# Questions on a Computed Binder for an Lrp/AsnC Family Regulator

The target is an Lrp/AsnC family transcriptional regulator from Candidatus Bathyarchaeota archaeon.

Target sequence: MLEHFLSFLCSNQQISRSEGNCLEAYILLNAEPGRIWEVAEATLKIEGVKKAHAVAGQFDAVVYVEFPKMEDLGKIIEKIQHLKGVRGTQTLIAIPPTIRK

Starting design, a minibinder: DGLEKVKEIVKEFEDYVKKEGYDNVSVELTIDPEGTIIIRFRFRLTKDREKNREVLNKIMSYMERLMKVLLEQGLPFVIILDVKSQ

Every structure here is a computed model, and every effect on binding is likewise a calculated prediction, not a laboratory measurement.

## Strand 3 and helix 2: Leu81, Lys68 and Val83

Q: The starting design is the current lead. Leu81 sits on the binder's strand 3. Is Leu81Phe predicted to strengthen, weaken or maintain binding?

A: It is predicted to maintain binding, so the lead stays as it is. Leu81 pairs with the target's Thr91 through a backbone-to-backbone hydrogen bond, and Phe81 keeps that pairing while adding contact with the target's Ile77. Elsewhere, the binder's Arg49 loses its hydrogen bond to the target's His82. The larger aromatic ring is probably tolerated because this neighborhood is partly greasy.

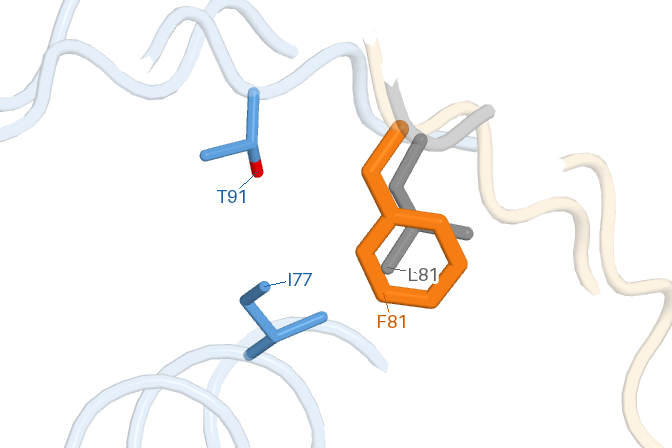
Close-up of Leu81Phe with the target's Ile77 and Thr91; the old side chain is gray, the new one orange and the target's residues blue. Here and below, any dashes link polar atoms that lie close in one sampled model; a bond that most other predictions lack is treated as absent in the text.

Q: I only have budget for mutants with a predicted gain in binding. Does Lys68Thr, on the binder's helix 2, qualify?

A: It doesn't; predicted binding is flat, and Lys68 remains. Neither the long, charged lysine nor the short, polar threonine makes a lasting contact with the target. That probably explains why the exchange matters so little.

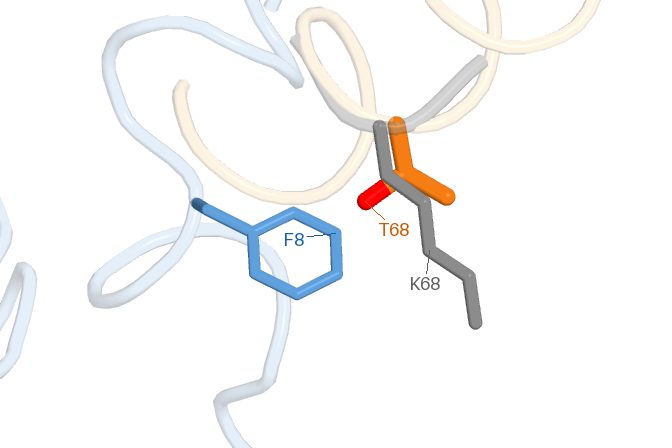
Close-up of Lys68Thr, drawn with the target's Phe8.

Q: Rank Val83Gln, on strand 3, against the current lead: which is expected to bind the target more strongly?

A: Neither; they look equivalent in the prediction, and Val83 is kept. Valine touches the target's Gln81 and pairs backbone to backbone with the target's Thr89. Glutamine gives up the first contact but keeps the second, which may be enough to hold the strand in place.

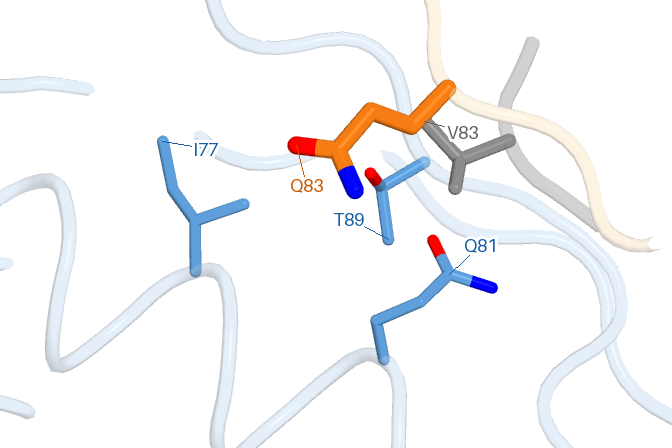
Close-up of Val83Gln with the target's Ile77, Gln81 and Thr89.

## Helix 2 at Arg49, strand 3 at Val83 and Leu81

Q: Arg49 lies on helix 2. What is the predicted effect of Arg49Ala on binding to the target: better, worse or unchanged?

A: Binding is predicted to be unchanged, and so is the lead. Arg49 hydrogen-bonds to the target's His82 and rests against it; the small alanine loses both and only grazes the target's Glu78. The binder's Leu56 gains contact with the target's Gly74, which might offset some of the loss.

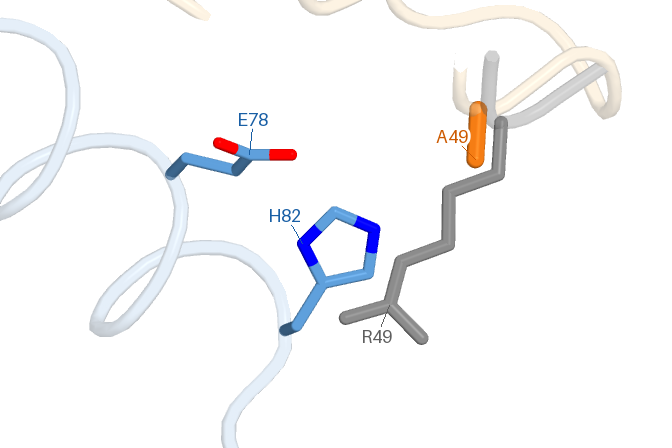
Close-up of Arg49Ala with the target's Glu78 and His82.

Q: Suppose only predicted improvements are worth making. Does Val83Tyr make the cut?

A: It doesn't; predicted binding goes down, and Val83 stays. Tyrosine keeps the contact with the target's Gln81 and the backbone pairing with Thr89, and it even reaches the target's Ile77. The contacts therefore don't account for the drop, though the bulk of the ring may carry a cost they don't show.

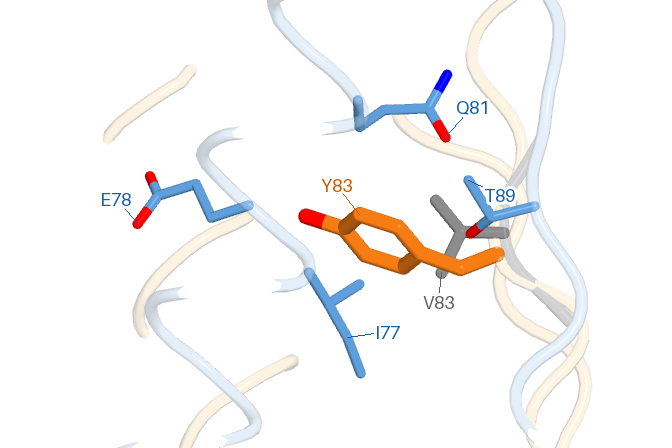
Close-up of Val83Tyr with the target's Ile77, Glu78, Gln81 and Thr89.

Q: Which is predicted to bind the target more strongly, the Val83Asn mutant or the current lead?

A: The current lead is predicted to bind more strongly, so the substitution is dropped. Asn83 hydrogen-bonds to the target's Gln81 and keeps the backbone pairing with Thr89, but the whole binder shifts in the model. In that new placement, the binder's Asp82 loses its hydrogen bond to the target's Gln90, and Ser85 loses its backbone pairing with the target's Arg87. One new polar contact probably doesn't repay those losses.

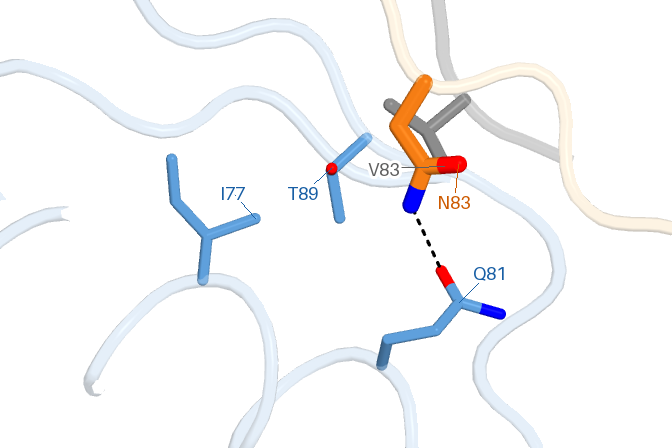
Close-up of Val83Asn with the target's Ile77, Gln81 and Thr89.

Q: Back at strand position 81, what is the predicted effect of Leu81Glu on binding?

A: It is predicted to impair binding, and by a large margin; Leu81 stays. The model no longer places the binder reliably, so there are no trustworthy contacts to compare. Phenylalanine is tolerated here, which suggests that the trouble with glutamate is its negative charge near greasy residues such as the target's Ile77.

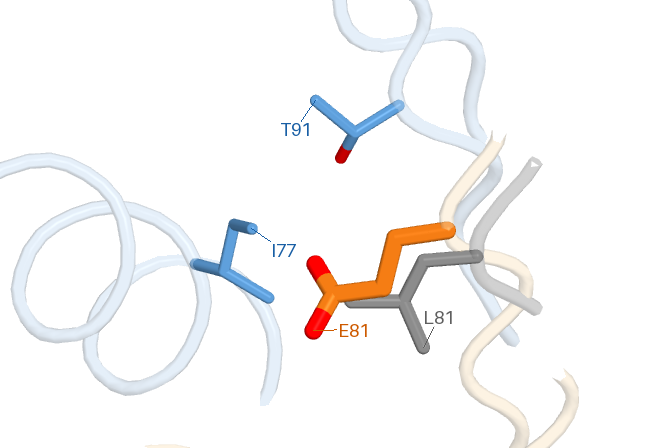
Close-up of Leu81Glu with the target's Ile77 and Thr91.

## Strand 3 at Ile79 and Val83

Q: Does Ile79Leu, a change of side-chain shape on strand 3, qualify for a budget reserved for predicted gains?

A: It qualifies; predicted binding goes up, and the mutant becomes the current lead. Ile79 makes only light contact with the target's Thr91 and Ile93, and Leu79 adds an equally light touch on Leu92. Elsewhere, the binder's Leu56 gains the target's Gly74 while Arg53 loses its packing against Glu78. These shifts are too small to explain the gain with confidence.

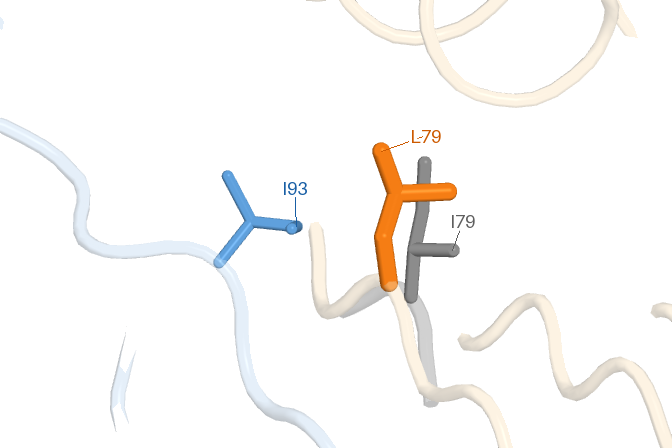
Close-up of Ile79Leu with the target's Ile93.

Q: With Leu79 now in the lead, rank Val83Ile against it: which is predicted to be the stronger binder?

A: Neither; the two look equivalent in the prediction, and Val83 is retained. Isoleucine preserves both the contact with the target's Gln81 and the backbone pairing with Thr89. It is only slightly larger than valine and just as greasy, so a similar result is unsurprising.

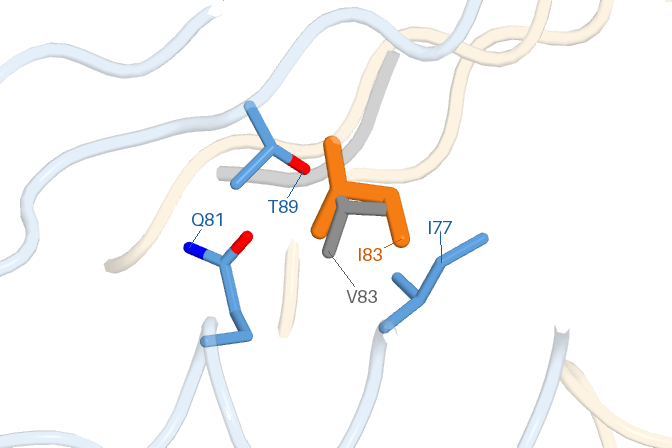
Close-up of Val83Ile with the target's Ile77, Gln81 and Thr89.

Q: Val83Tyr can also be built on the lead that carries Leu79. Is it predicted to help, harm or maintain binding there?

A: It is predicted to impair binding, as it does without Leu79, and Val83 stays. Tyrosine again reaches the target's Ile77 and keeps its contacts with Gln81 and Thr89. This time the binder's Ser85 loses its hydrogen bond to Gln81, so crowding by the large ring is a plausible reason.

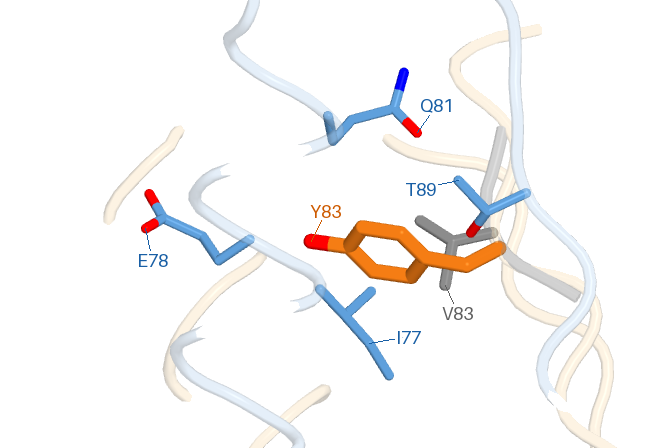
Close-up of Val83Tyr, on the lead with Leu79, with the target's Ile77, Glu78, Gln81 and Thr89.

## Helix 2 at Glu64 and Leu56

Q: Glu64 sits on helix 2. If only predicted gains are funded, does Glu64Asp qualify?

A: It qualifies; predicted binding goes up, and Asp64 joins Leu79 in the current lead. Both side chains are negatively charged, and both lie against the target's Met70. Aspartate is shorter by one carbon, but the contacts don't reveal why that helps.

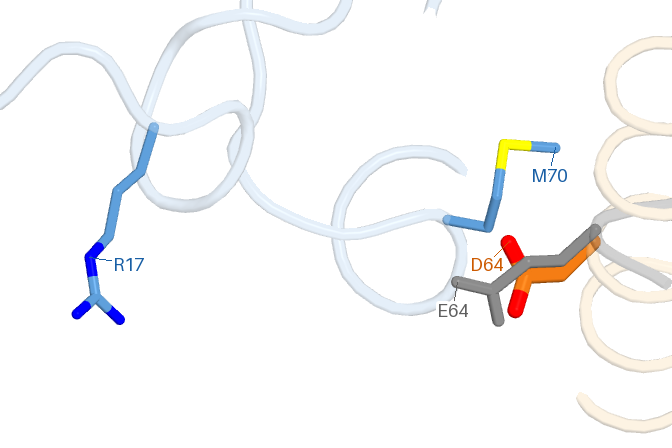
Close-up of Glu64Asp with the target's Arg17 and Met70.

Q: Rank Leu56Lys, on the same helix, against the current lead: which binds the target more strongly in the prediction?

A: The current lead does, so Leu56 stays. Leucine rests on the target's Gly74 and Glu78. Lysine keeps Gly74 and forms a salt bridge with Glu78, but the binder's Arg49 loses its own salt bridge with Glu78 and its packing on His82. The new charge probably replaces an existing attraction instead of adding one.

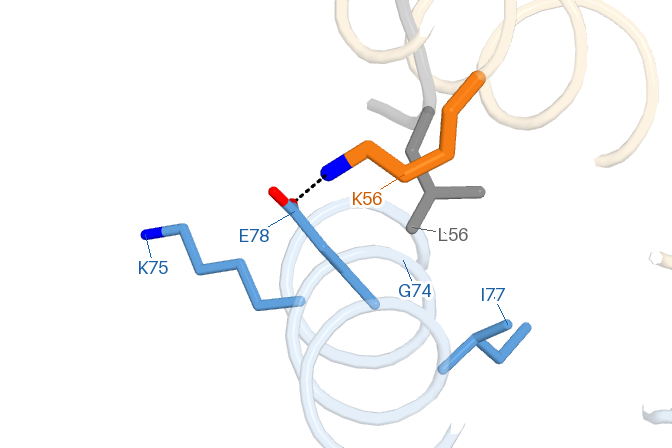
Close-up of Leu56Lys with the target's Gly74, Lys75, Ile77 and Glu78.

## Strand 3 at Lys84 and Ile80

Q: Lys84 is near the end of strand 3. Does the prediction have Lys84Arg strengthening, weakening or maintaining binding?

A: It is predicted to weaken binding, and Lys84 is kept. Both residues are positively charged, and both only skim the target's Gln81, Arg87 and Gly88. With no difference in contacts, the model offers no clear reason for the loss.

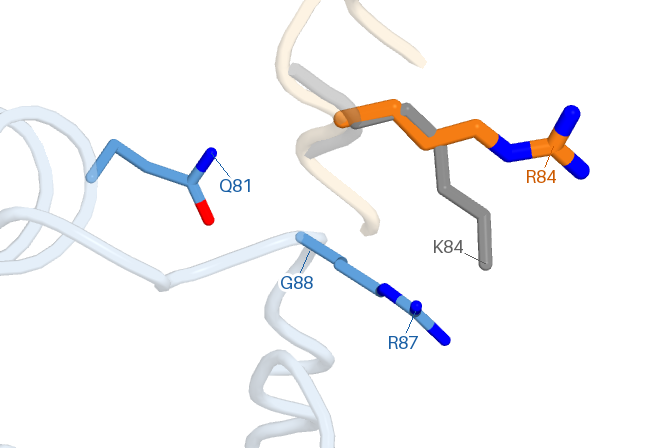
Close-up of Lys84Arg with the target's Gln81, Arg87 and Gly88.

Q: Would Ile80Val, also on strand 3, earn a place among mutants chosen only for better predicted binding?

A: It wouldn't; predicted binding is flat, and Ile80 remains. Isoleucine packs against the target's Gln90 and Leu92, and so does valine. The smaller side chain is still greasy and apparently large enough to serve the same role.

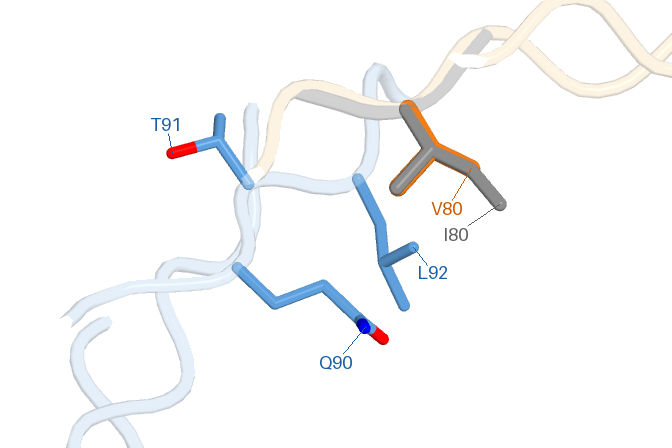
Close-up of Ile80Val with the target's Gln90, Thr91 and Leu92.

## Helix 2 from Ser61 to Met67, and strand 2

Q: Asp64 is now part of the lead. Which is expected to bind more strongly, the Asp64Ile mutant or that lead?

A: The lead is predicted to be stronger, by a wide margin, so Asp64 stays. Aspartate lies against the target's Met70, whereas with isoleucine the model cannot settle on a dependable placement. Glutamate and aspartate both give a usable model at this position, so losing the negative charge is the likeliest problem.

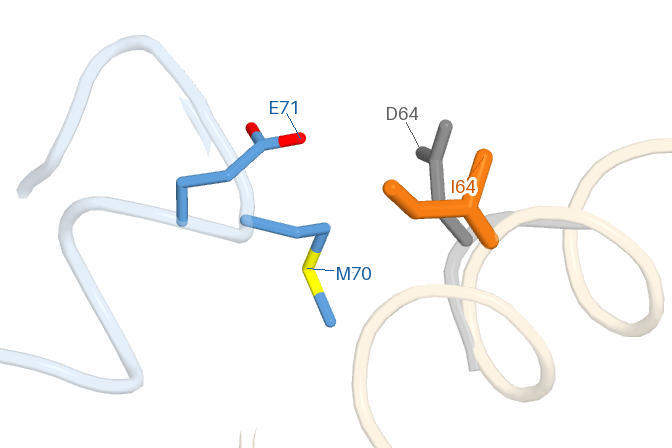
Close-up of Asp64Ile with the target's Met70 and Glu71.

Q: Met67 lies further along helix 2. What is the predicted effect of Met67Tyr on binding?

A: Binding is predicted to get stronger, and Tyr67 enters the current lead. Methionine packs only on the target's Met70; tyrosine keeps that contact and adds Leu23 and Ile93. The binder's Arg49 loses its salt bridge with Glu78, yet the broader aromatic surface against greasy residues probably outweighs this.

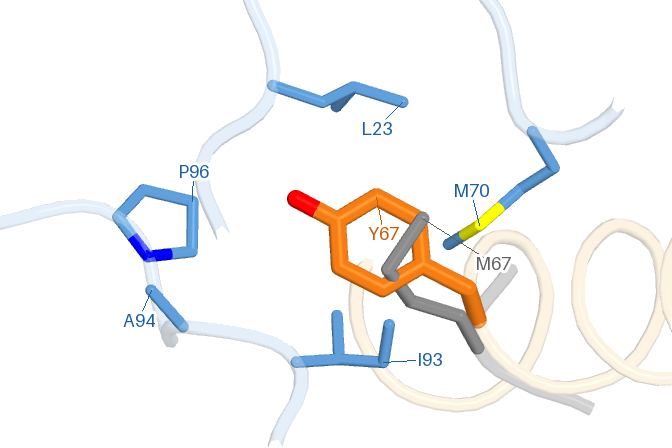
Close-up of Met67Tyr with the target's Leu23, Met70, Ile93, Ala94 and Pro96.

Q: Does Ser61Glu, on helix 2, qualify when only predicted improvements count?

A: It doesn't; binding is predicted to be flat, and Ser61 is kept. Neither serine nor glutamate holds a steady contact with the target, so the added negative charge probably has little to act on.

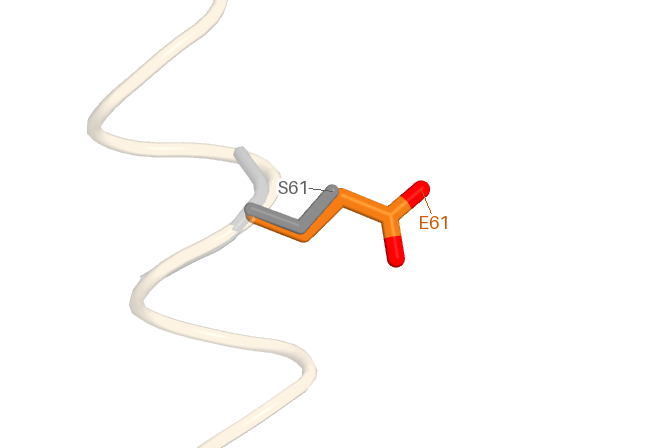
Close-up of Ser61Glu; no target residue is close enough to be drawn.

Q: Rank Ile37Val, on the binder's strand 2, against the current lead: which is predicted to be stronger?

A: Neither; they are predicted to be equivalent, and Ile37 stays. Neither side chain steadily meets the target. The binder's Tyr67 gains contact with the target's Pro96 in this mutant, but without any visible benefit to the predicted ranking.

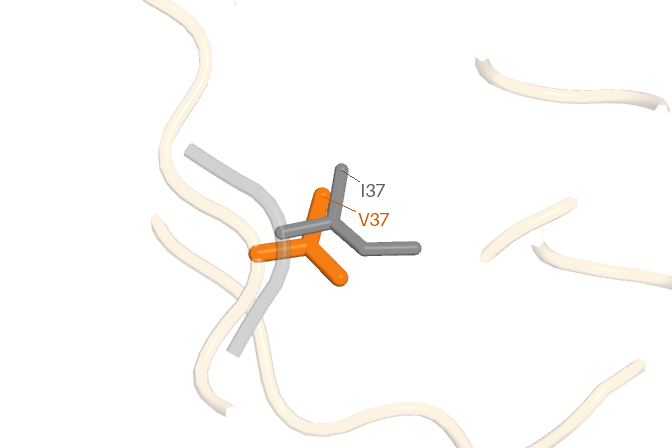
Close-up of Ile37Val; no target residue is close enough to be drawn.

## The whole interface

Q: Which design is the overall best, and what does it carry?

A: It is the lead with Ile79Leu, Glu64Asp and Met67Tyr, and it is predicted to bind far better than the starting design.

Final design: DGLEKVKEIVKEFEDYVKKEGYDNVSVELTIDPEGTIIIRFRFRLTKDREKNREVLNKIMSYMDRLYKVLLEQGLPFVLILDVKSQ

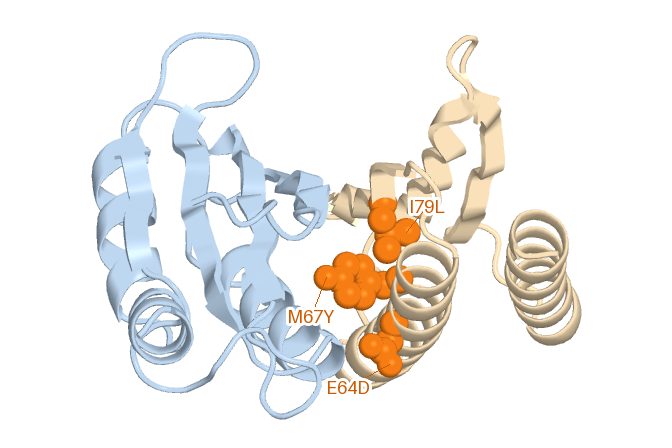
The whole final complex, with the target pale blue, the binder pale orange and the side chains that differ from the start shown as orange spheres.

Q: What does this target want from a binder?

A: The predictions favor a helix and a strand working together. On the helix, position 67 favors a broad aromatic side chain that can cover the target's Leu23, Met70 and Ile93. Position 64 favors a short acid; the one greasy replacement tried there is heavily penalized. Position 56 favors leucine over lysine, even though lysine can pair with the target's Glu78. Arg49 reaches His82, but alanine is predicted to do about as well in the one background tested.

On the strand, backbone pairing with the target's Thr89 and Thr91 recurs in the dependable models, yet it doesn't guarantee a good result. Position 81 accepts leucine or phenylalanine and should avoid glutamate. Position 83 accepts valine, isoleucine or glutamine, while tyrosine and asparagine are predicted to weaken binding. Position 80 does equally well with isoleucine or valine, both greasy, and position 79 favors leucine over isoleucine. Lysine is preferred to arginine at position 84, for reasons the contacts leave open.

Substitutions at positions 37, 61 and 68, which lack steady contact with the target, are predicted to change little. The predicted gains all come at positions that touch the target, if only lightly in the case of position 79.